Scientist: The target is the small subunit of nitrite reductase [NAD(P)H], or possibly one domain of it: MTATLQRSDVQASWRTVCQRADLVANSGVVAWVDGAQVALFYLPREGDAVYAVDHRDPKSGANVIGRGIVGHLAGALVVASPLYKQHFRLADGSCVEFPEQRLRVWPARITGDAVEIAA

The starting design is a 94-residue minibinder: DLVDDIVKYYEKNFKGKPLSPEYVIDAIYEAAHKKKIKDIDKEKLKKIGKELAKKLLEKGLIKNEKEKEMLIKYIEENVDEILEMIKRYIHVNN

Folding the sequences together gives this model.
């Protein structure tokens, strides 16, 4: 029981990173969270979903992912890196074309006017 | 100086990589964020872009005049988007 609560407590470490009004529909905006650049993708037509992924492209090391184009590929919501066009699944950060590439992802949610991530 | 900070970041992270305007945008955003610059306008950003491209060429971080001109054109064509990225300065509250 205590171990389960500890995992829930880690997940319950939600932090406000911006307001709903700061988000841009179907596009990425970037927040600085504990030294990381986090790309926040807001998809109102996907059930008002928000995704938080690493802004850093793992191939190039450049902070570019938040400028990527969102779309559907292989049955998943993805973002295309602006540099090399590889596609990362927004839900878990896995790369469609290259299994060795992965973006860090954070749980993200919208609570009222606050946009939160579990960091 | 903002341009010098941009060049330092670019050299540290992208020296020897094939040119992409995205590397320059990353460097601009990083330098502007660290200096907490929010009051730059379109004309100032265009001037920064020209000076930056010139310094990158002078330091051998981009290859030739064609790459310099491509970079200047890219910044000028995307100036509004770059300004919006600079102005969006989101901090997590403690």
């Amino acid at each position: 029981m205590t171990a389960t609560l500890q995992r829930s407590d880690v997940q319950a470490s939600w932090r406000t990173v911006c307001q709903r009004a700061d988000l841009v529909a179907n596009s990425g905006v970037v927040a600085w969270v504990d030294g990381a650049q986090v790309a926040l993708f807001y998809l109102p037509r996907e059930g008002d979903a928000v995704y938080a992924v690493d802004h850093r492209d793992p191939k190039s090391g450049a902070n570019v992912i938040g400028r990527g184009i969102v779309g559907h590929l292989a049955g998943a919501l993805v973002v295309a890196s602006p540099l090399y066009k590889q596609h990362f699944r927004l839900a878990d950060g896995s790369c469609v074309e290259f299994p060795e590439q992965r973006l860090r992802v954070w749980p993200a949610r919208i609570t009222g006017d606050a946009v939160e991530i579990a960091a | 100086d903002l341009v010098d900070d941009i060049v330092k970041y670019y050299e540290k992270n992208f020296k020897g990589k094939p040119l992409s305007p995205e590397y320059v945008i990353d460097a601009i955003y990083e330098a502007a964020h660290k200096k907490k610059i929010k009051d730059i306008d379109k004309e100032k950003l265009k001037k920064i872009g020209k000076e930056l491209a010139k310094k990158l060429l002078e330091k051998g971080l981009i290859k030739n005049e064609k790459e310099k001109e491509m970079l200047i054109k890219y910044i000028e064509e995307n100036v509004d988007e770059i300004l919006e990225m600079i102005k969006r300065y989101i901090h997590v509250n403690n």

Where do they meet?

Colleague: Binder helix 2 lies against target W32, Q37, A62, N63, R67 and L83, while helix 4 and the tail reach R67 and the strands carrying V17, C18 and V29 to W32. The structures and binding effects described here all come from prediction, not measurement. Each trial is compared with the parent sequence, the best design up to that point.

Scientist: What happens with Y9D, H33E, N78F and R88Y?

Colleague: Predicted affinity decreases, and no reliable pose emerges. In the parent, binder H33 stacks against and hydrogen-bonds to target W32, and binder R88 rests on target V29. Disturbing either could matter, but four substitutions share the blame.

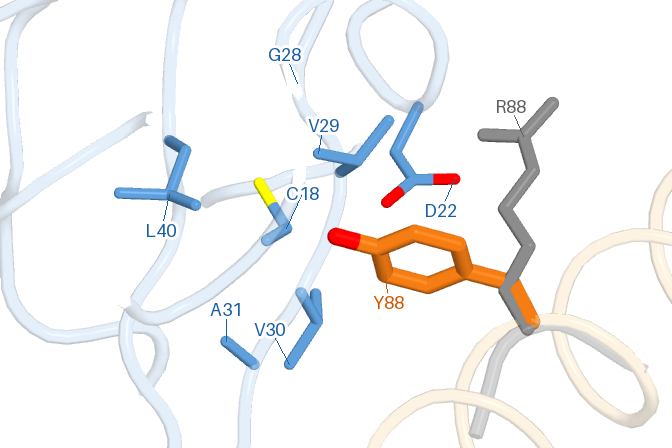
R88Y overlaid on the parent's pose near target V29 and V30, with the old side chain gray, the new one orange and target residues blue. Dashes in these pictures mark polar contacts in a single prediction; only those that persist from model to model count as bonds in the text.

Scientist: And F14Y with K17L?

Colleague: A predicted loss, again with uncertain placement. Binder F14 lies against target A62, and K17 grazes target S60. The pair adds a hydroxyl and removes a charge beside that loop, and their effects can't be separated.

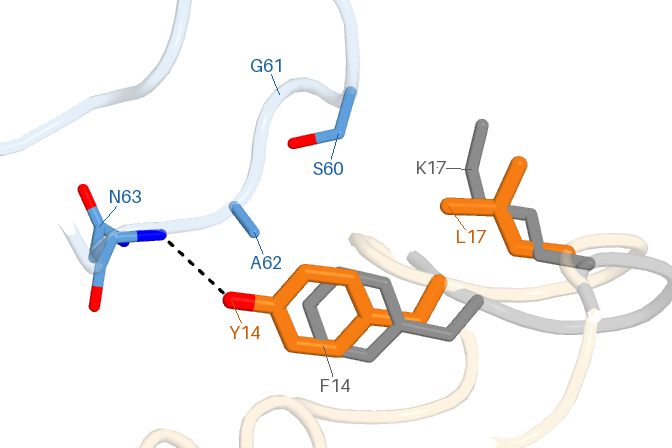
F14Y and K17L beside target S60 to N63.

Scientist: What about E22S alone?

Colleague: Predicted affinity is lower, with no dependable pose. On helix 2, E22 forms a salt bridge with target R67 and leans on target V64 and L83. Serine is uncharged and probably too short to replace those contacts.

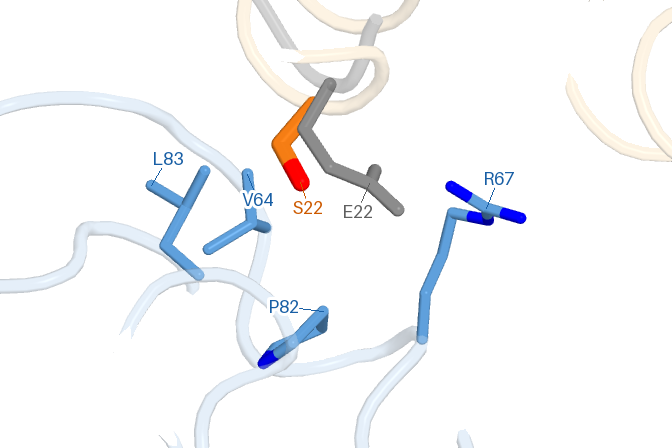
E22S overlaid on the parent's pose near target V64, R67 and L83.

Scientist: K17E together with I90V?

Colleague: That comes out behind in the prediction, its docking unresolved. The tail's I90 nestles against target C18 and A31 and pairs backbones with W32. Valine may fill that space less well, though the charge reversal at binder 17 could also contribute.

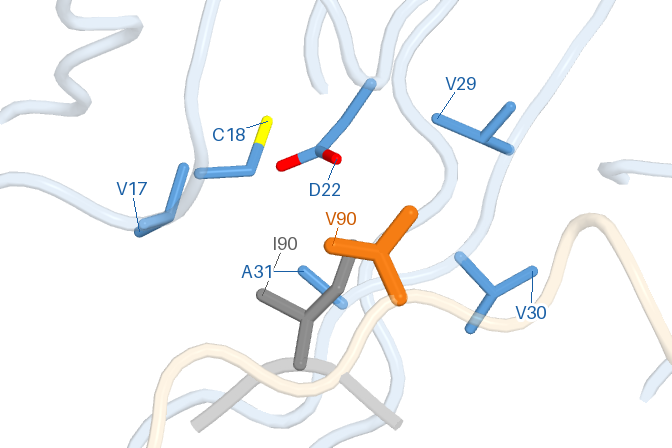
I90V near target C18, V29 and A31.

Scientist: How do N13K, S20E, E22S and H33L fare?

Colleague: Predicted affinity falls, and the arrangement is unclear. Binder N13 and S20 have little target contact to lose, but H33 gives up its ring beside target W32. E22S, already unfavorable alone, might be explanation enough.

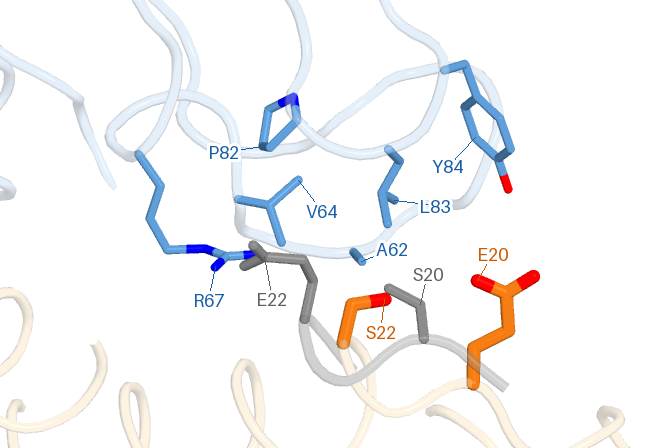
E22S and S20E near target R67, L83 and Y84.

Scientist: And E30T with H33F?

Colleague: A large predicted gain, so this becomes the parent sequence. Like the glutamate, binder T30 touches target W32 and hydrogen-bonds to Q37. F33 stays against W32 without histidine's hydrogen bond, and binder K34 joins them. A less polar surround plausibly suits the tryptophan's broad ring, though neither substitution is isolated.

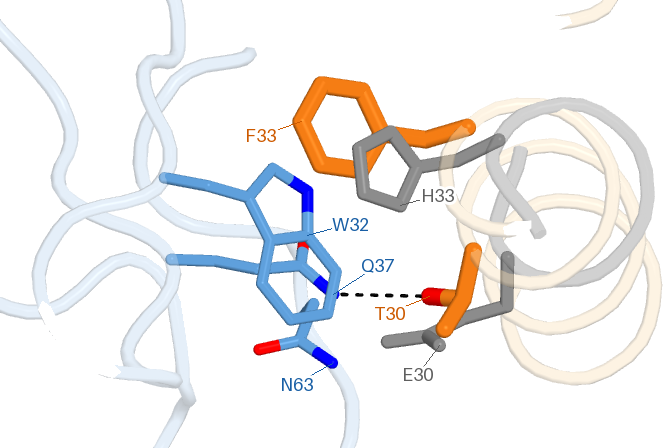
E30T and H33F beside target W32 and Q37.

Scientist: What do Y9D, E22A, M85N and Y89R do?

Colleague: Predicted affinity decreases sharply. The hydrogen bonds from binder Y9 to target N63 and from binder Y89 to target Q37 disappear. A22 keeps target L83 but has no salt bridge to R67, which N85 only brushes where methionine lay against it. Extra contacts from binder F14 and F33 apparently don't compensate.

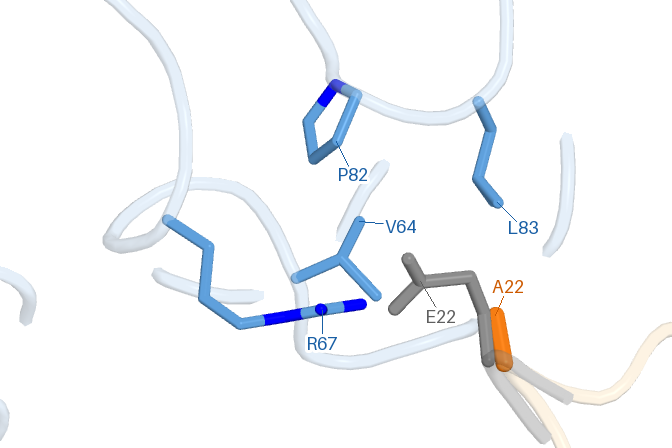
E22A near target R67 and L83.

Scientist: What about D26E?

Colleague: Predicted affinity is lower. Glutamate keeps aspartate's contacts with target A62 and N63, including hydrogen bonds to the N63 side chain and backbone, but the binder shifts. Binder Y29 and Y89 gain contacts, while T30 loses its bond to target Q37, and I90 loses target C18 and its backbone pairing, now with V30. The extra methylene seems to preserve local bonds at the expense of the wider fit.

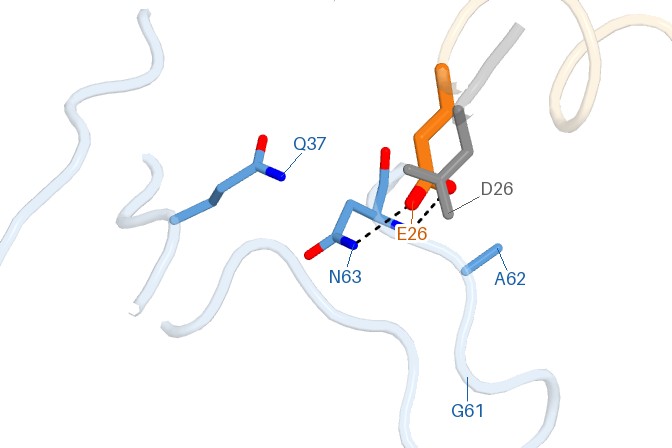
D26E beside target A62 and N63.

Scientist: E22R and V92P?

Colleague: They come out far behind in the prediction, with no trustworthy pose. Arginine puts a positive charge where glutamate paired with target R67, which could repel. Proline constrains the tail where V92 meets target V17, so either may be responsible.

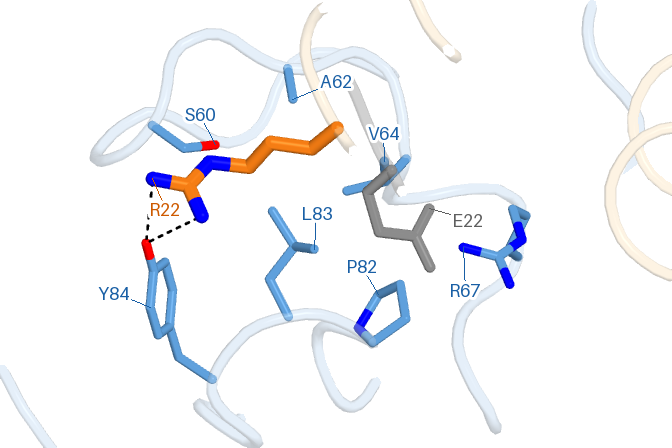
E22R near target V64, R67 and L83.

Scientist: And F33L by itself?

Colleague: A predicted loss. Leucine still touches target W32 and even adds Q37, so the contacts alone don't explain it. A flat aromatic ring may simply match tryptophan better than a branched side chain does.

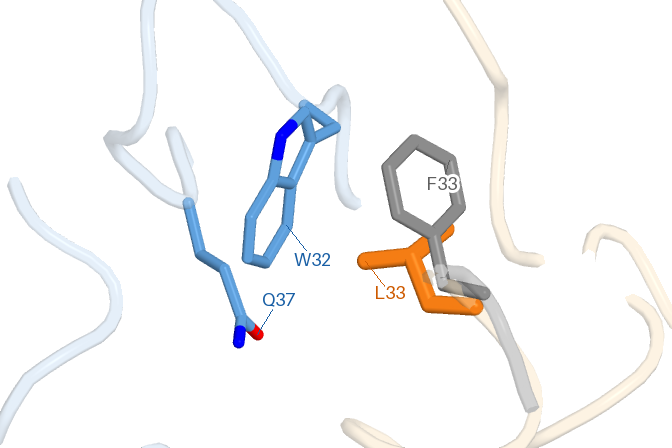
F33L beside target W32 and Q37.

Scientist: How about S20F, K36Y, K59R and I86L?

Colleague: Predicted affinity increases, and all four enter the parent sequence. In a binder loop, F20 settles on target L83, which serine scarcely reached, although binder I90 loses target A31. The other three positions make no lasting target contact before or after. The added hydrophobic packing is the likeliest cause, but it isn't isolated.

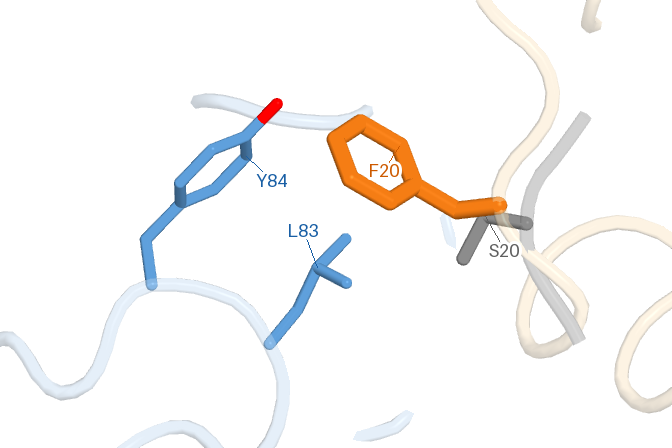
S20F beside target L83 and Y84.

Scientist: What follows from E22L, M85I, R88Q and I90A?

Colleague: A large predicted loss, and the binder can't be placed with confidence. In this parent, binder E22 touches only target L83, and M85 rests on target R67. Binder R88 lies on target V24 and V29 and hydrogen-bonds to S27 and the G28 backbone, while I90 meets target D22 and V29. Both pair with the target V30 backbone, so shortening them may loosen that whole region.

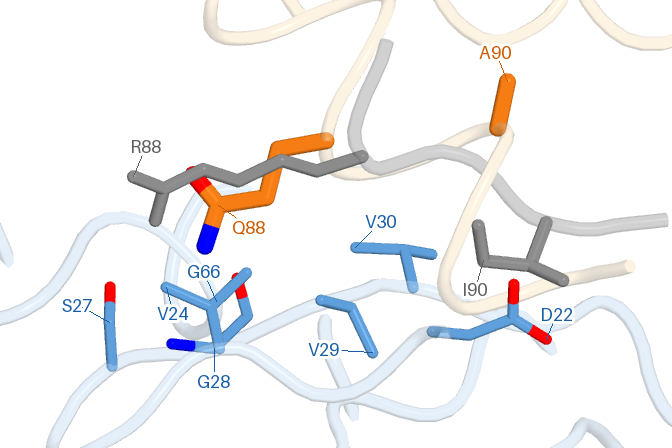
R88Q and I90A overlaid on the parent's pose near target V24, S27, V29 and V30.

Scientist: And I6F, F14Y, E22S and F33L?

Colleague: Predicted affinity is much lower, with no convincing pose. Binder I6 has no regular target contact, but the others alter packing on target A62, L83, A31 and W32. E22S and F33L were each unfavorable alone, so their costs may combine.

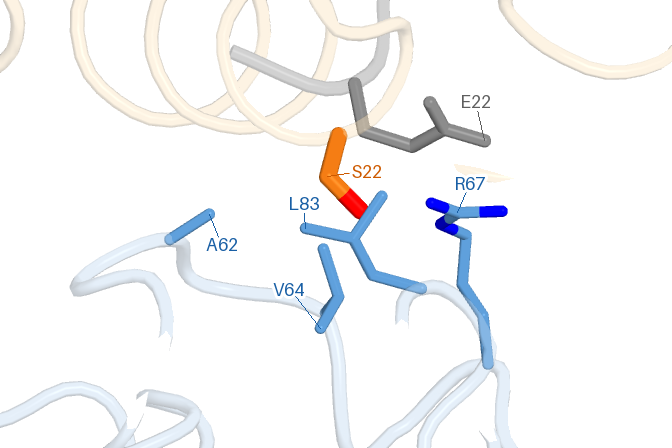
E22S overlaid on the parent's pose near target R67 and L83.

Scientist: What does Y23D do?

Colleague: Predicted affinity drops steeply. On helix 2, the tyrosine spans target A62 and L83, whereas aspartate only skims S60 and A62. Binder F20 loses L83 too, suggesting that the ring supports a hydrophobic cluster that a short, charged residue can't maintain.

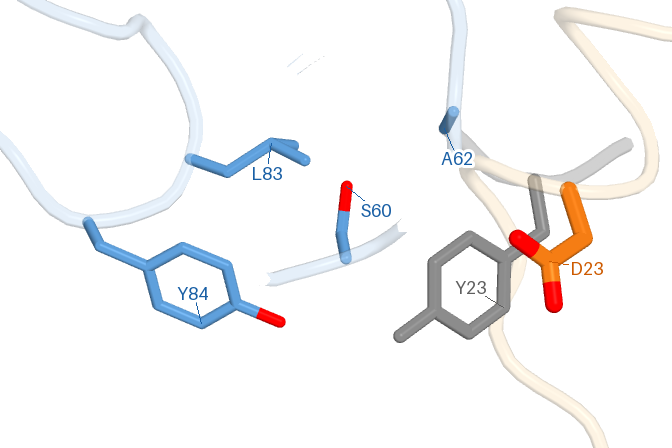
Y23D near target S60, A62 and L83.

Scientist: And V24A?

Colleague: It comes out ahead in the prediction and is carried forward. Neither residue at binder 24 holds a target contact, so the interface offers no explanation. Alanine favors helices more than valine does and might steady helix 2.

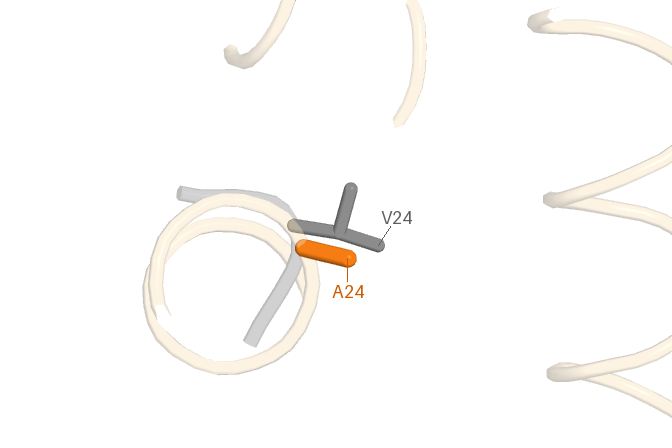
V24A, with no target residue close enough to be drawn.

Scientist: What about F14Y with L86K?

Colleague: A large predicted loss. Binder Y14 keeps target A62 and adds packing and a backbone hydrogen bond at G61, and binder E22 and Y23 gain contacts. However, binder D26 loses target A62 and its bond to the N63 backbone, and F33 loses target A31. Binder 86 stays clear of the target, but a charge there could disturb the fold, so the tyrosine can't be singled out.

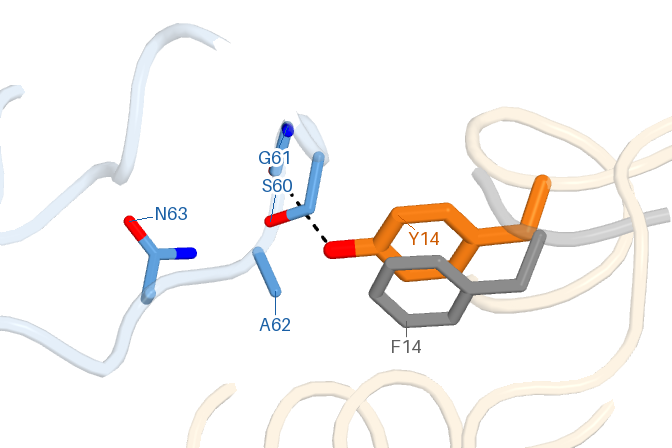
F14Y beside target G61, A62 and N63.

Scientist: Which design is best overall?

Colleague: The one carrying S20F, V24A, E30T, H33F, K36Y, K59R and I86L. Its predicted affinity is far higher than the starting design's, and its interface is modelled with confidence.

Its sequence is: DLVDDIVKYYEKNFKGKPLFPEYAIDAIYTAAFKKYIKDIDKEKLKKIGKELAKKLLERGLIKNEKEKEMLIKYIEENVDEILEMLKRYIHVNN

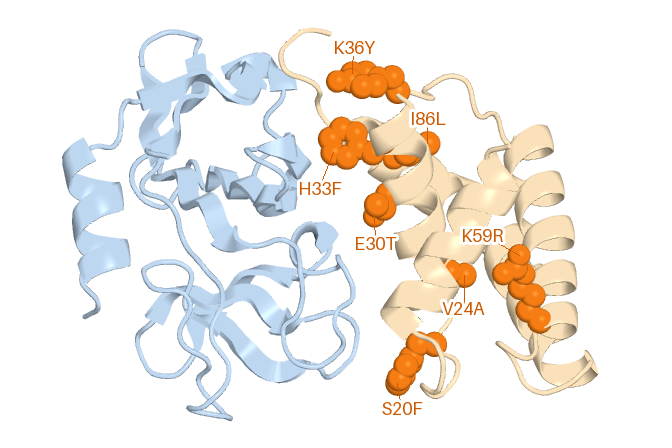
The final complex, with the target pale blue, the binder pale orange and side chains that differ from the start as orange spheres.

Scientist: So what does this target want from a binder?

Colleague: The predictions favor aromatic rings on its nonpolar patches: binder F33 on target A31 and W32, F14 and Y23 on A62, and F20 on L83 and Y84. They also favor compact hydrogen-bonding residues, with binder D26 at target N63 and T30 at Q37. Binder E22 is worth keeping, since every variant replacing it falls behind, although its salt bridge is absent from the final model.

Near the tail, the favored design has binder M85 on target R67, R88 and I90 pairing with the V30 backbone, Y89 at H55 and V92 on V17, though none of these is varied alone. The clearest things to avoid are serine at binder 22, aspartate at 23, the longer glutamate at 26 and leucine in place of the ring at 33.